# Mutational analysis of a minibinder against NrdR

An exposed β-strand asks two things of a binder: a backbone that can pair with it, and side chains that suit the mixed apolar and charged surface around it. The transcriptional repressor NrdR from Nocardia farcinica posed this problem for an 86-residue minibinder. All structures and binding outcomes described here were computed, not measured.

Target sequence: MHCPYCRHPDSRVVDSREAEEGAAIRRRRSCPNCGRRFTTVETAILSVVKRSGVTEPFSREKVIRGVRRACQGREVDDDALNLLAQQVEDAVRAKGSPEVPSHEVGLAILGPLRDLDEVAYLRFASVYRSFTSAEDFEREISEMRAARARAGATAD

Starting binder: EPDISFIVNFDSKNKTADVKIYEVIDGKKIFLNEGKLKYKEIIKDGKPYAEVWYTFKKDGRTYHLYLLHRKLKNGFQEVQAAIGVQ

This is the structural model for those sequences.
């Protein structure tokens, strides 16, 4: 790894530790050329491609912020939001696509959010799917009722 | 030594990287700086990388960053960073 100070191509590892719950390795390095110490971070990250072609890291915090807006006025605690964000990350990772479009993150939110709070789900879905009429809401409510009926039938 | 965190968004169409840098104090991220930088395509250990050098000054400190990025299979991306503060 290049020294960020003098651009020397090599450095000596002084210390290593896990970071981000084992998702990253942080190392302390010393440059043999300039003698300075610096930190390196190595990680494999899940990334999202926006419609513009810009790539950004997947963010549980961004998922939580988006869902929290839909939950305004609802009795939904932070533990439930953290669990939802983990479920969304797991679903996105399971797709195995070479690039993860940002709209697929939104799709992955819908199921867990519906299970969490139906009102928040309808608020989120109305924006995400660009509802333009009351008929769009009626169709969504009908699908929610049908899904509930299937779950109840299998529980019998 | 300050604890530095960063977010990098790569634009393969324009060959740019949007870099946002934070200092982490007591688990909170404090914004330091951001930049939109052109990256250079390089080969390291037989693998293609996007390479970015970024240096800036704030509050009497100089921050030096060296970033490497490459796409992996299945949507993952490898990011390596070297970070120095003086």
């Amino acid at each position: 790894m290049h020294c960020p100070y003098c651009r020397h191509p090599d450095s000596r590892v002084v210390d290593s530790r896990e970071a981000e719950e084992g998702a990253a390795i942080r190392r302390r390095r010393s440059c043999p050329n300039c003698g300075r110490r610096f930190t390196t971070v190595e990680t494999a990250i899940l990334s999202v491609v926006k419609r513009s072609g810009v790539t950004e890291p997947f963010s549980r915090e961004k998922v939580i912020r988006g869902v929290r807006r839909a939950c305004q006025g609802r009795e939904v605690d932070d533990d439930a939001l953290n669990l939802l964000a983990q479920q969304v990350e797991d679903a996105v990772r399971a797709k195995g696509s070479p690039e993860v479009p940002s709209h697929e993150v939104g799709l992955a939110i819908l199921g867990p959010l519906r299970d969490l709070d139906e009102v928040a789900y309808l608020r989120f879905a109305s924006v995400y799917r660009s509802f333009t009429s009351a008929e769009d809401f009626e169709r969504e409510i009908s699908e929610m009722r049908a899904a509930r009926a299937r779950a109840g039938a299998t529980a019998d | 030594e300050p604890d530095i965190s960063f977010i990098v968004n790569f634009d393969s169409k324009n060959k740019t990287a949007d870099v946002k840098i934070y200092e982490v104090i007591d688990g909170k991220k404090i914004f330091l700086n951001e930049g939109k930088l052109k990256y250079k395509e390089i080969i390291k250990d037989g693998k293609p990388y996007a390479e970015v050098w970024y240096t800036f000054k704030k509050d009497g400190r100089t921050y030096h960053l060296y970033l490497l990025h490459r796409k992996l299979k299945n949507g993952f991306q490898e990011v390596q960073a070297a970070i120095g503060v003086q």

In the starting model, binder strand 7 paired with the target backbone at T39, V41, T43 and I45. Each mutant was made from, and compared with, the best design so far, termed the baseline. Residues below belong to the binder unless assigned to the target.

## W53->E and H64->L

W53 lay against target H2 and R7, and H64 against target P4 and Y5. On introducing W53->E and H64->L, predicted affinity was roughly maintained, and the baseline was kept. E53 formed a salt bridge with target R7, while L64 preserved the histidine's packing. The ion pair may have offset the lost aromatic contact.

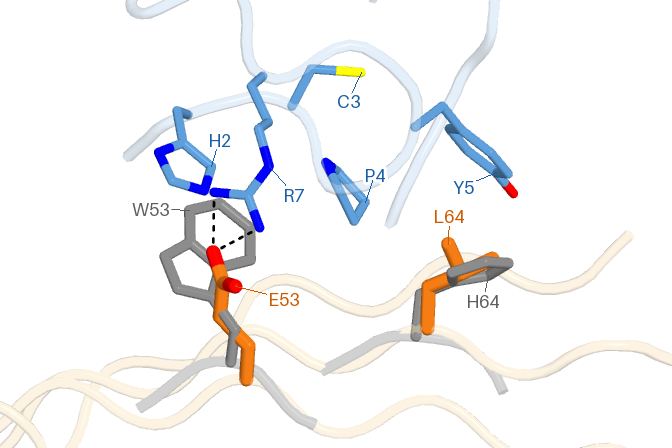
W53->E and H64->L, with old side chains in gray, new ones in orange, and target H2, P4, Y5 and R7 in blue. The close-ups each come from a single predicted structure, whose polar contacts are dashed; the discussion ignores those that don't recur across predictions.

## F10->Y, N74->A, F76->Y and I83->G

The binder was altered by F10->Y, N74->A, F76->Y and I83->G. F10 and I83 had made backbone hydrogen bonds with target T55 and T39, respectively. N74 had touched target G96, and F76 target L46 and R93. The modelled grip loosened, and no reliable pose emerged. Glycine may have destabilized the pairing strand, although its effect was not isolated.

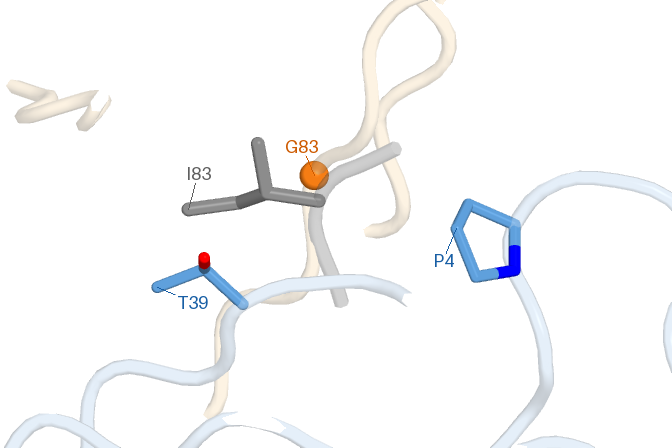
I83->G near target P4 and T39, with the baseline superposed on the mutant pose.

## W53->T, H64->Y, F76->P and Q77->Y

W53 and H64 contacted the target's N-terminal loop, F76 met target L46 and R93, and Q77 paired with target I45. With W53->T, H64->Y, F76->P and Q77->Y, predicted binding came out weaker than for the baseline. The complex could not be modelled with confidence. Proline, which lacks an amide hydrogen and fits poorly in strands, was one plausible cause.

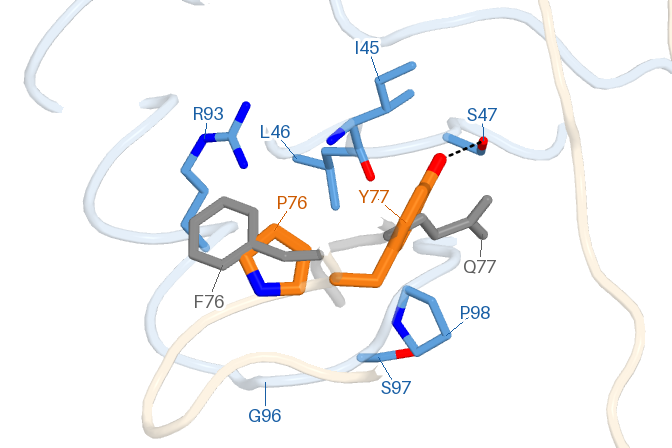
Q77->Y and F76->P near target I45, L46, S47 and R93.

## I83->T

I83 was hydrogen-bonded to target T39 through the main chain. Under I83->T, the computed interaction was essentially unaffected, and isoleucine was retained. T83 kept the same bond. Both residues are β-branched and favor strands, suggesting that conformation mattered more here than hydrophobicity.

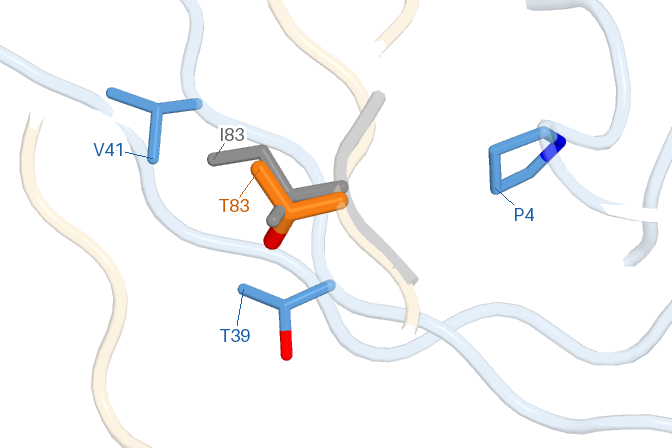
I83->T near target P4, T39 and V41.

## W53->Y and H64->Y

W53->Y and H64->Y replaced the rings resting on target H2 and R7, and on target P4 and Y5. The predicted binding outcome, relative to the baseline, was a loss. No dependable pose was obtained. Because leucine had been tolerated at position 64, tyrosine may have been too bulky there, though Y53 could also have contributed.

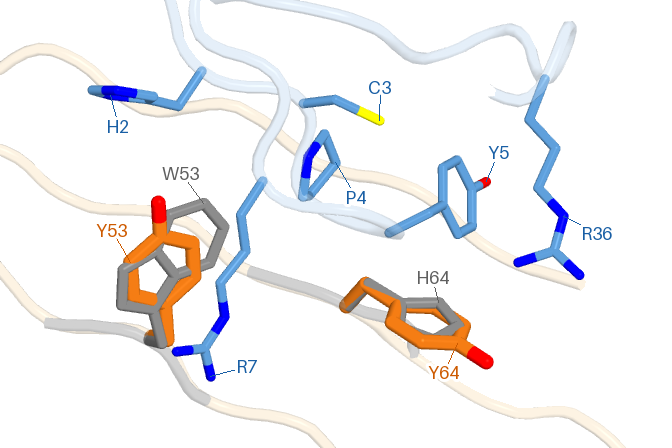
W53->Y and H64->Y near target H2, P4, Y5 and R7, with the baseline superposed on the mutant pose.

## N9->R

N9->R replaced a neutral strand 1 residue that touched target E56. Predicted affinity improved slightly, and this mutant became the baseline. R9 kept the contact and added a salt bridge to the same glutamate, so charge complementarity probably explained the modest gain.

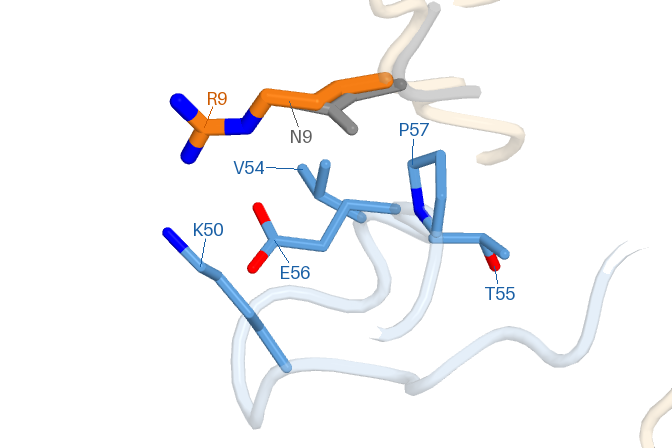
N9->R near target K50, T55, E56 and P57.

## Q77->Y and G84->A

The binder was altered by Q77->Y and G84->A. Q77 had hydrogen-bonded to target I45 and S47, while G84 had only grazed target P4, Y5 and F38. The modelled grip tightened, and both mutations were carried forward. Y77 retained the backbone bond to target I45 and lay against target S47 and T55, while A84 met target P4 and Y5. Added packing at either site could have helped.

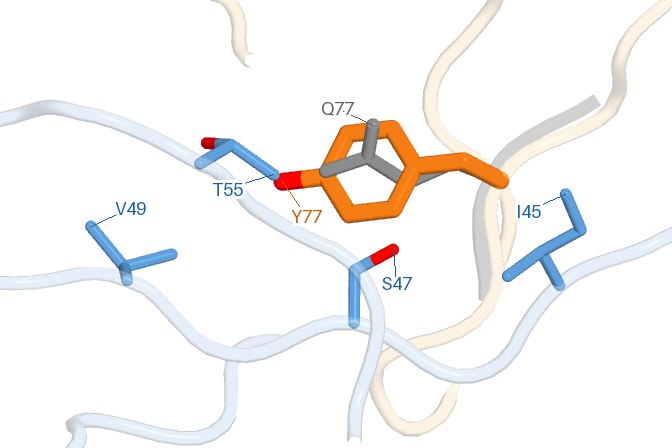
Q77->Y near target I45, S47, V49 and T55.

## R9->N, H64->Y, Y66->D and A81->T

R9 formed the salt bridge to target E56, H64 touched target P4 and Y5, Y66 contacted target M1 and H2, and A81 paired with target V41. With R9->N, H64->Y, Y66->D and A81->T, predicted binding came out far weaker than for the baseline. The binder's placement was uncertain. Removing both an ion pair and an aromatic contact probably hurt, and Y64 again accompanied a loss.

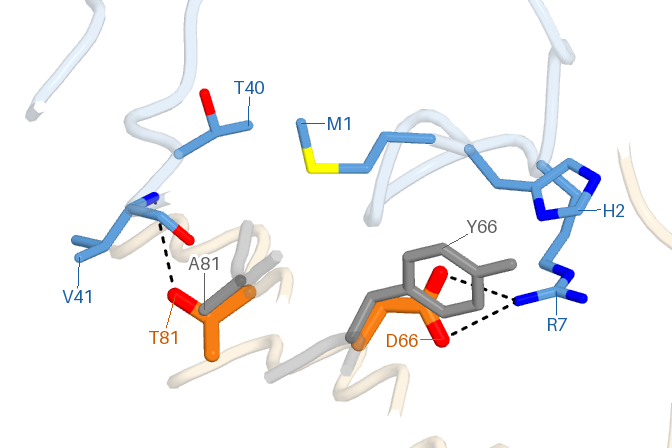
A81->T and Y66->D near target M1, H2, T40 and V41.

## E1->D, R9->S, W53->K and I83->V

E1 and R9 formed salt bridges with target R28 and E56, respectively. W53 covered target H2, P4 and R7, and I83 paired with target T39. Under E1->D, R9->S, W53->K and I83->V, the computed interaction was strongly disfavored. D1 kept its salt bridge and V83 its backbone bond, but S9 lost the ion pair and K53 placed positive charge beside target R7. These electrostatic changes were the likeliest causes.

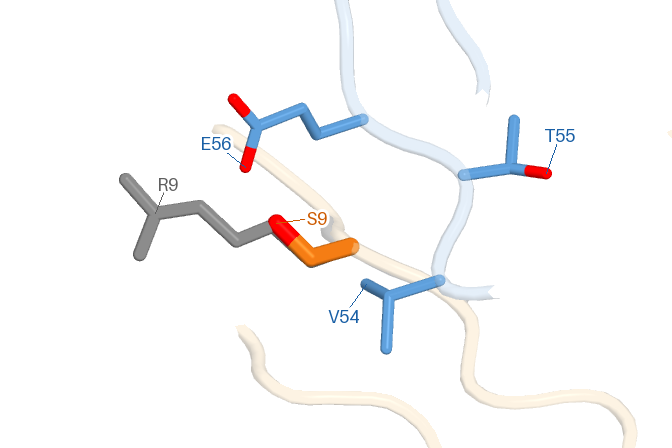
R9->S near target V54, T55 and E56.

## W53->K, V79->A, Q80->K and I83->V

This mutant combined W53->K and I83->V, beside target R7 and T39, with V79->A and Q80->K. V79 had paired with target T43 and touched target I45, and Q80 had contacted target M1 and E42. The predicted outcome against the baseline was a large loss, with no trustworthy pose. Repulsion at position 53 and alanine's lower strand propensity may both have contributed.

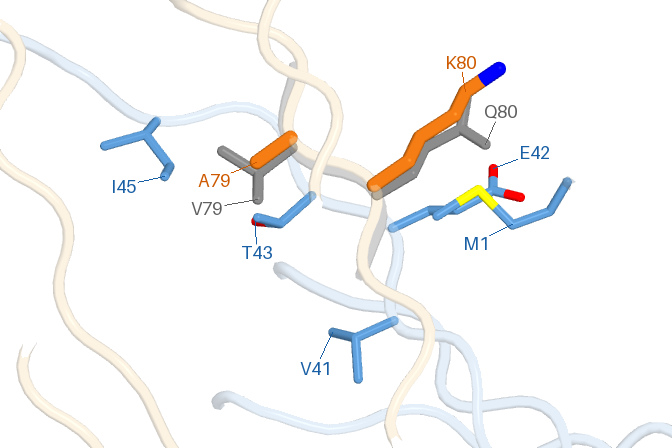
V79->A and Q80->K near target M1, E42, T43 and I45.

## S12->T, N74->Q, G75->V and A84->M

S12 scarcely reached target G53, N74 contacted target G96 and S97, G75 made backbone bonds with target S47 and P98, and A84 met target P4 and Y5. On introducing S12->T, N74->Q, G75->V and A84->M, predicted affinity worsened sharply. The binder could not be placed reliably. Larger side chains may not have fitted at positions 75 or 84.

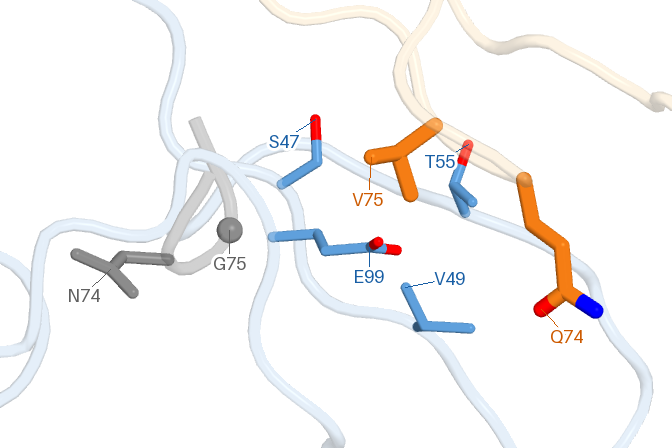
G75->V and N74->Q near target S47, V49, T55 and E99, with the baseline superposed on the mutant pose.

## F10->V and E51->H

The binder was altered by F10->V and E51->H. F10 had bonded to target T55 through its backbone, and E51 had merely brushed target H2. The modelled grip loosened greatly, leaving no well-defined pose. The old contacts did not explain so large an effect.

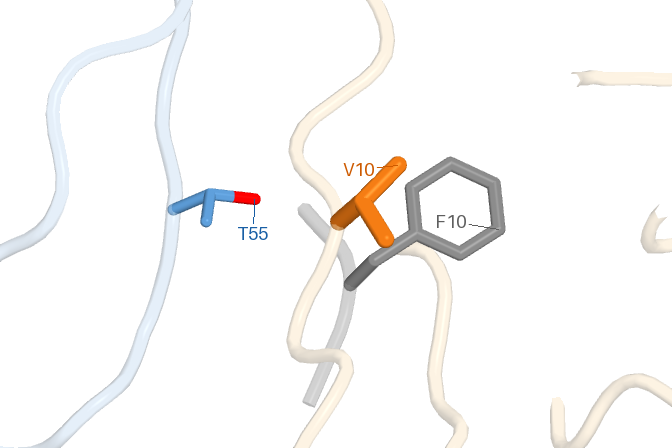
F10->V near target T55.

## N74->D and A84->G

N74 touched target G96 and made a backbone bond with target S97, while A84 rested on target P4 and Y5. With N74->D and A84->G, predicted binding came out stronger, and this mutant became the baseline. D74 kept only the contact with target G96, and G84 made little contact. Elsewhere, Y66 lost its hydrogen bond to target H2, and R9 approached the like-charged target K50. These changes did not account for the gain, but the A84 methyl group appeared dispensable.

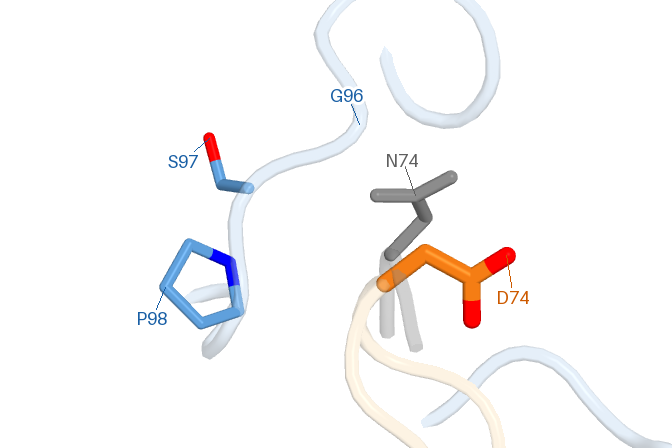
N74->D near target G96, S97 and P98.

## D3->W and D74->V

D3 lay at the fringe of target R26, and D74 against target G96. Under D3->W and D74->V, the computed interaction was strongly disfavored. Yet W3 gained packing with target A19 and R26, and V74 added a backbone bond with target P98. Exchanging two loop aspartates for hydrophobic residues may have carried a cost that the contacts did not reveal.

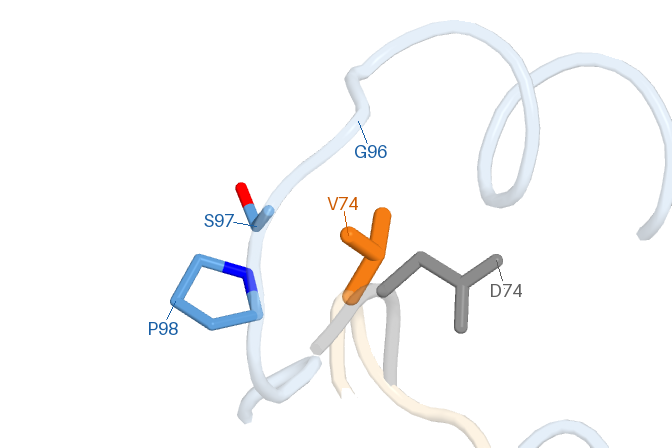
D74->V near target G96, S97 and P98.

## I7->L and R9->N

I7->L and R9->N changed residues that touched target P57 and formed the salt bridge to target E56, respectively. The predicted outcome against the baseline was a large loss. Both new residues still touched their partners, but the salt bridge disappeared. Its removal was a likely cause, although introducing it had helped only slightly and an effect of L7 could not be excluded.

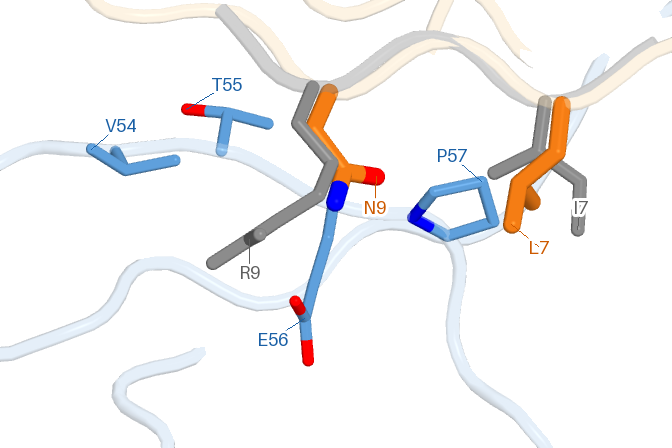
R9->N and I7->L near target V54, T55, E56 and P57.

## F6->W, I7->L, Y77->Q and E78->L

F6 had no persistent target contact, and I7 touched target P57. Y77 contacted target I45, S47 and T55, while E78 skimmed target T43 and A44. On introducing F6->W, I7->L, Y77->Q and E78->L, predicted affinity improved, and all four were kept.

The pose shifted, bringing strand 1 against a target helix. W6 made a backbone-mediated hydrogen bond with target Q86, and L7 nestled against target N82, L83 and Q86. R9 exchanged target E56 for target D78, despite nearby target R68, and K20 formed a salt bridge with target D79. Q77 hydrogen-bonded to target R93 and the backbone of target L46 and F58, while the L78 backbone bonded to target T43. The gain probably reflected this rearrangement and could not be assigned to any one mutation.

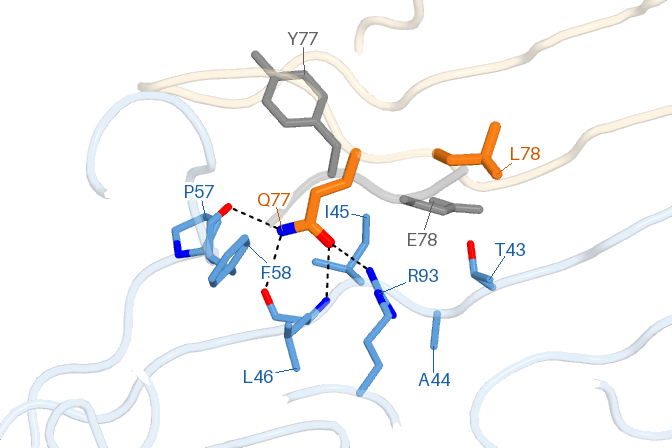
Y77->Q and E78->L near target T43, I45, L46, F58 and R93, with the previous baseline superposed on the mutant pose.

## The resulting design

This last mutant was the best overall, with predicted binding far stronger than at the start. It carried F6->W, I7->L, N9->R, N74->D and E78->L, while positions 77 and 84 had reverted to their original residues.

Final binder: EPDISWLVRFDSKNKTADVKIYEVIDGKKIFLNEGKLKYKEIIKDGKPYAEVWYTFKKDGRTYHLYLLHRKLKDGFQLVQAAIGVQ

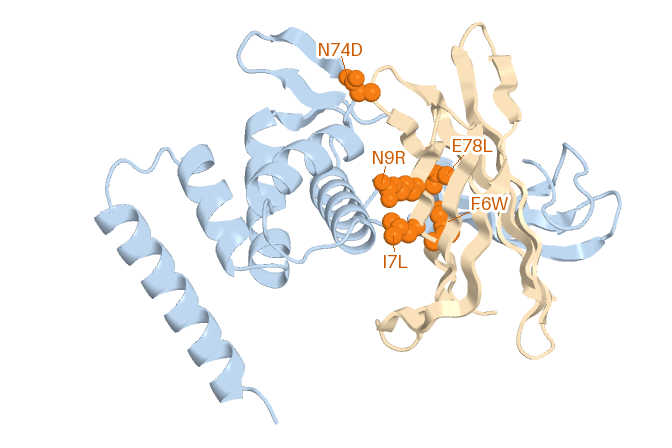
The final complex, with the target in pale blue, the binder in pale orange, and side chains differing from the start as orange spheres.

## What the predictions favored

The predictions favored an intact pairing strand, with V79, A81 and I83 bonded to the backbone of target T43, V41 and T39. Position 83 accepted either isoleucine or threonine. Alongside, the rings of W53, H64 and Y66 covered the target's N-terminal loop, although E53 with L64 served about equally well.

Complementary charges surrounded this core in the final model: E1 with target R28, R9 with target D78, K20 with target D79, and D74 with target K62. Only R9 had a benefit shown in isolation, a slight one in the earlier pose, and every mutant that removed it was predicted to bind far more weakly. The final pose also suited an aliphatic residue at position 7 and a hydrogen-bonding amide at 77, preferences that appeared to depend on context.

The predictions argued against lysine at 53, tyrosine at 64, proline at 76, glycine at 83, added bulk at 75 with methionine at 84, and replacement of F10. Each of these cautions came from combined mutations and remained tentative. Added contacts alone were a poor guide, and the favored designs combined preserved strand pairing with well-matched charges.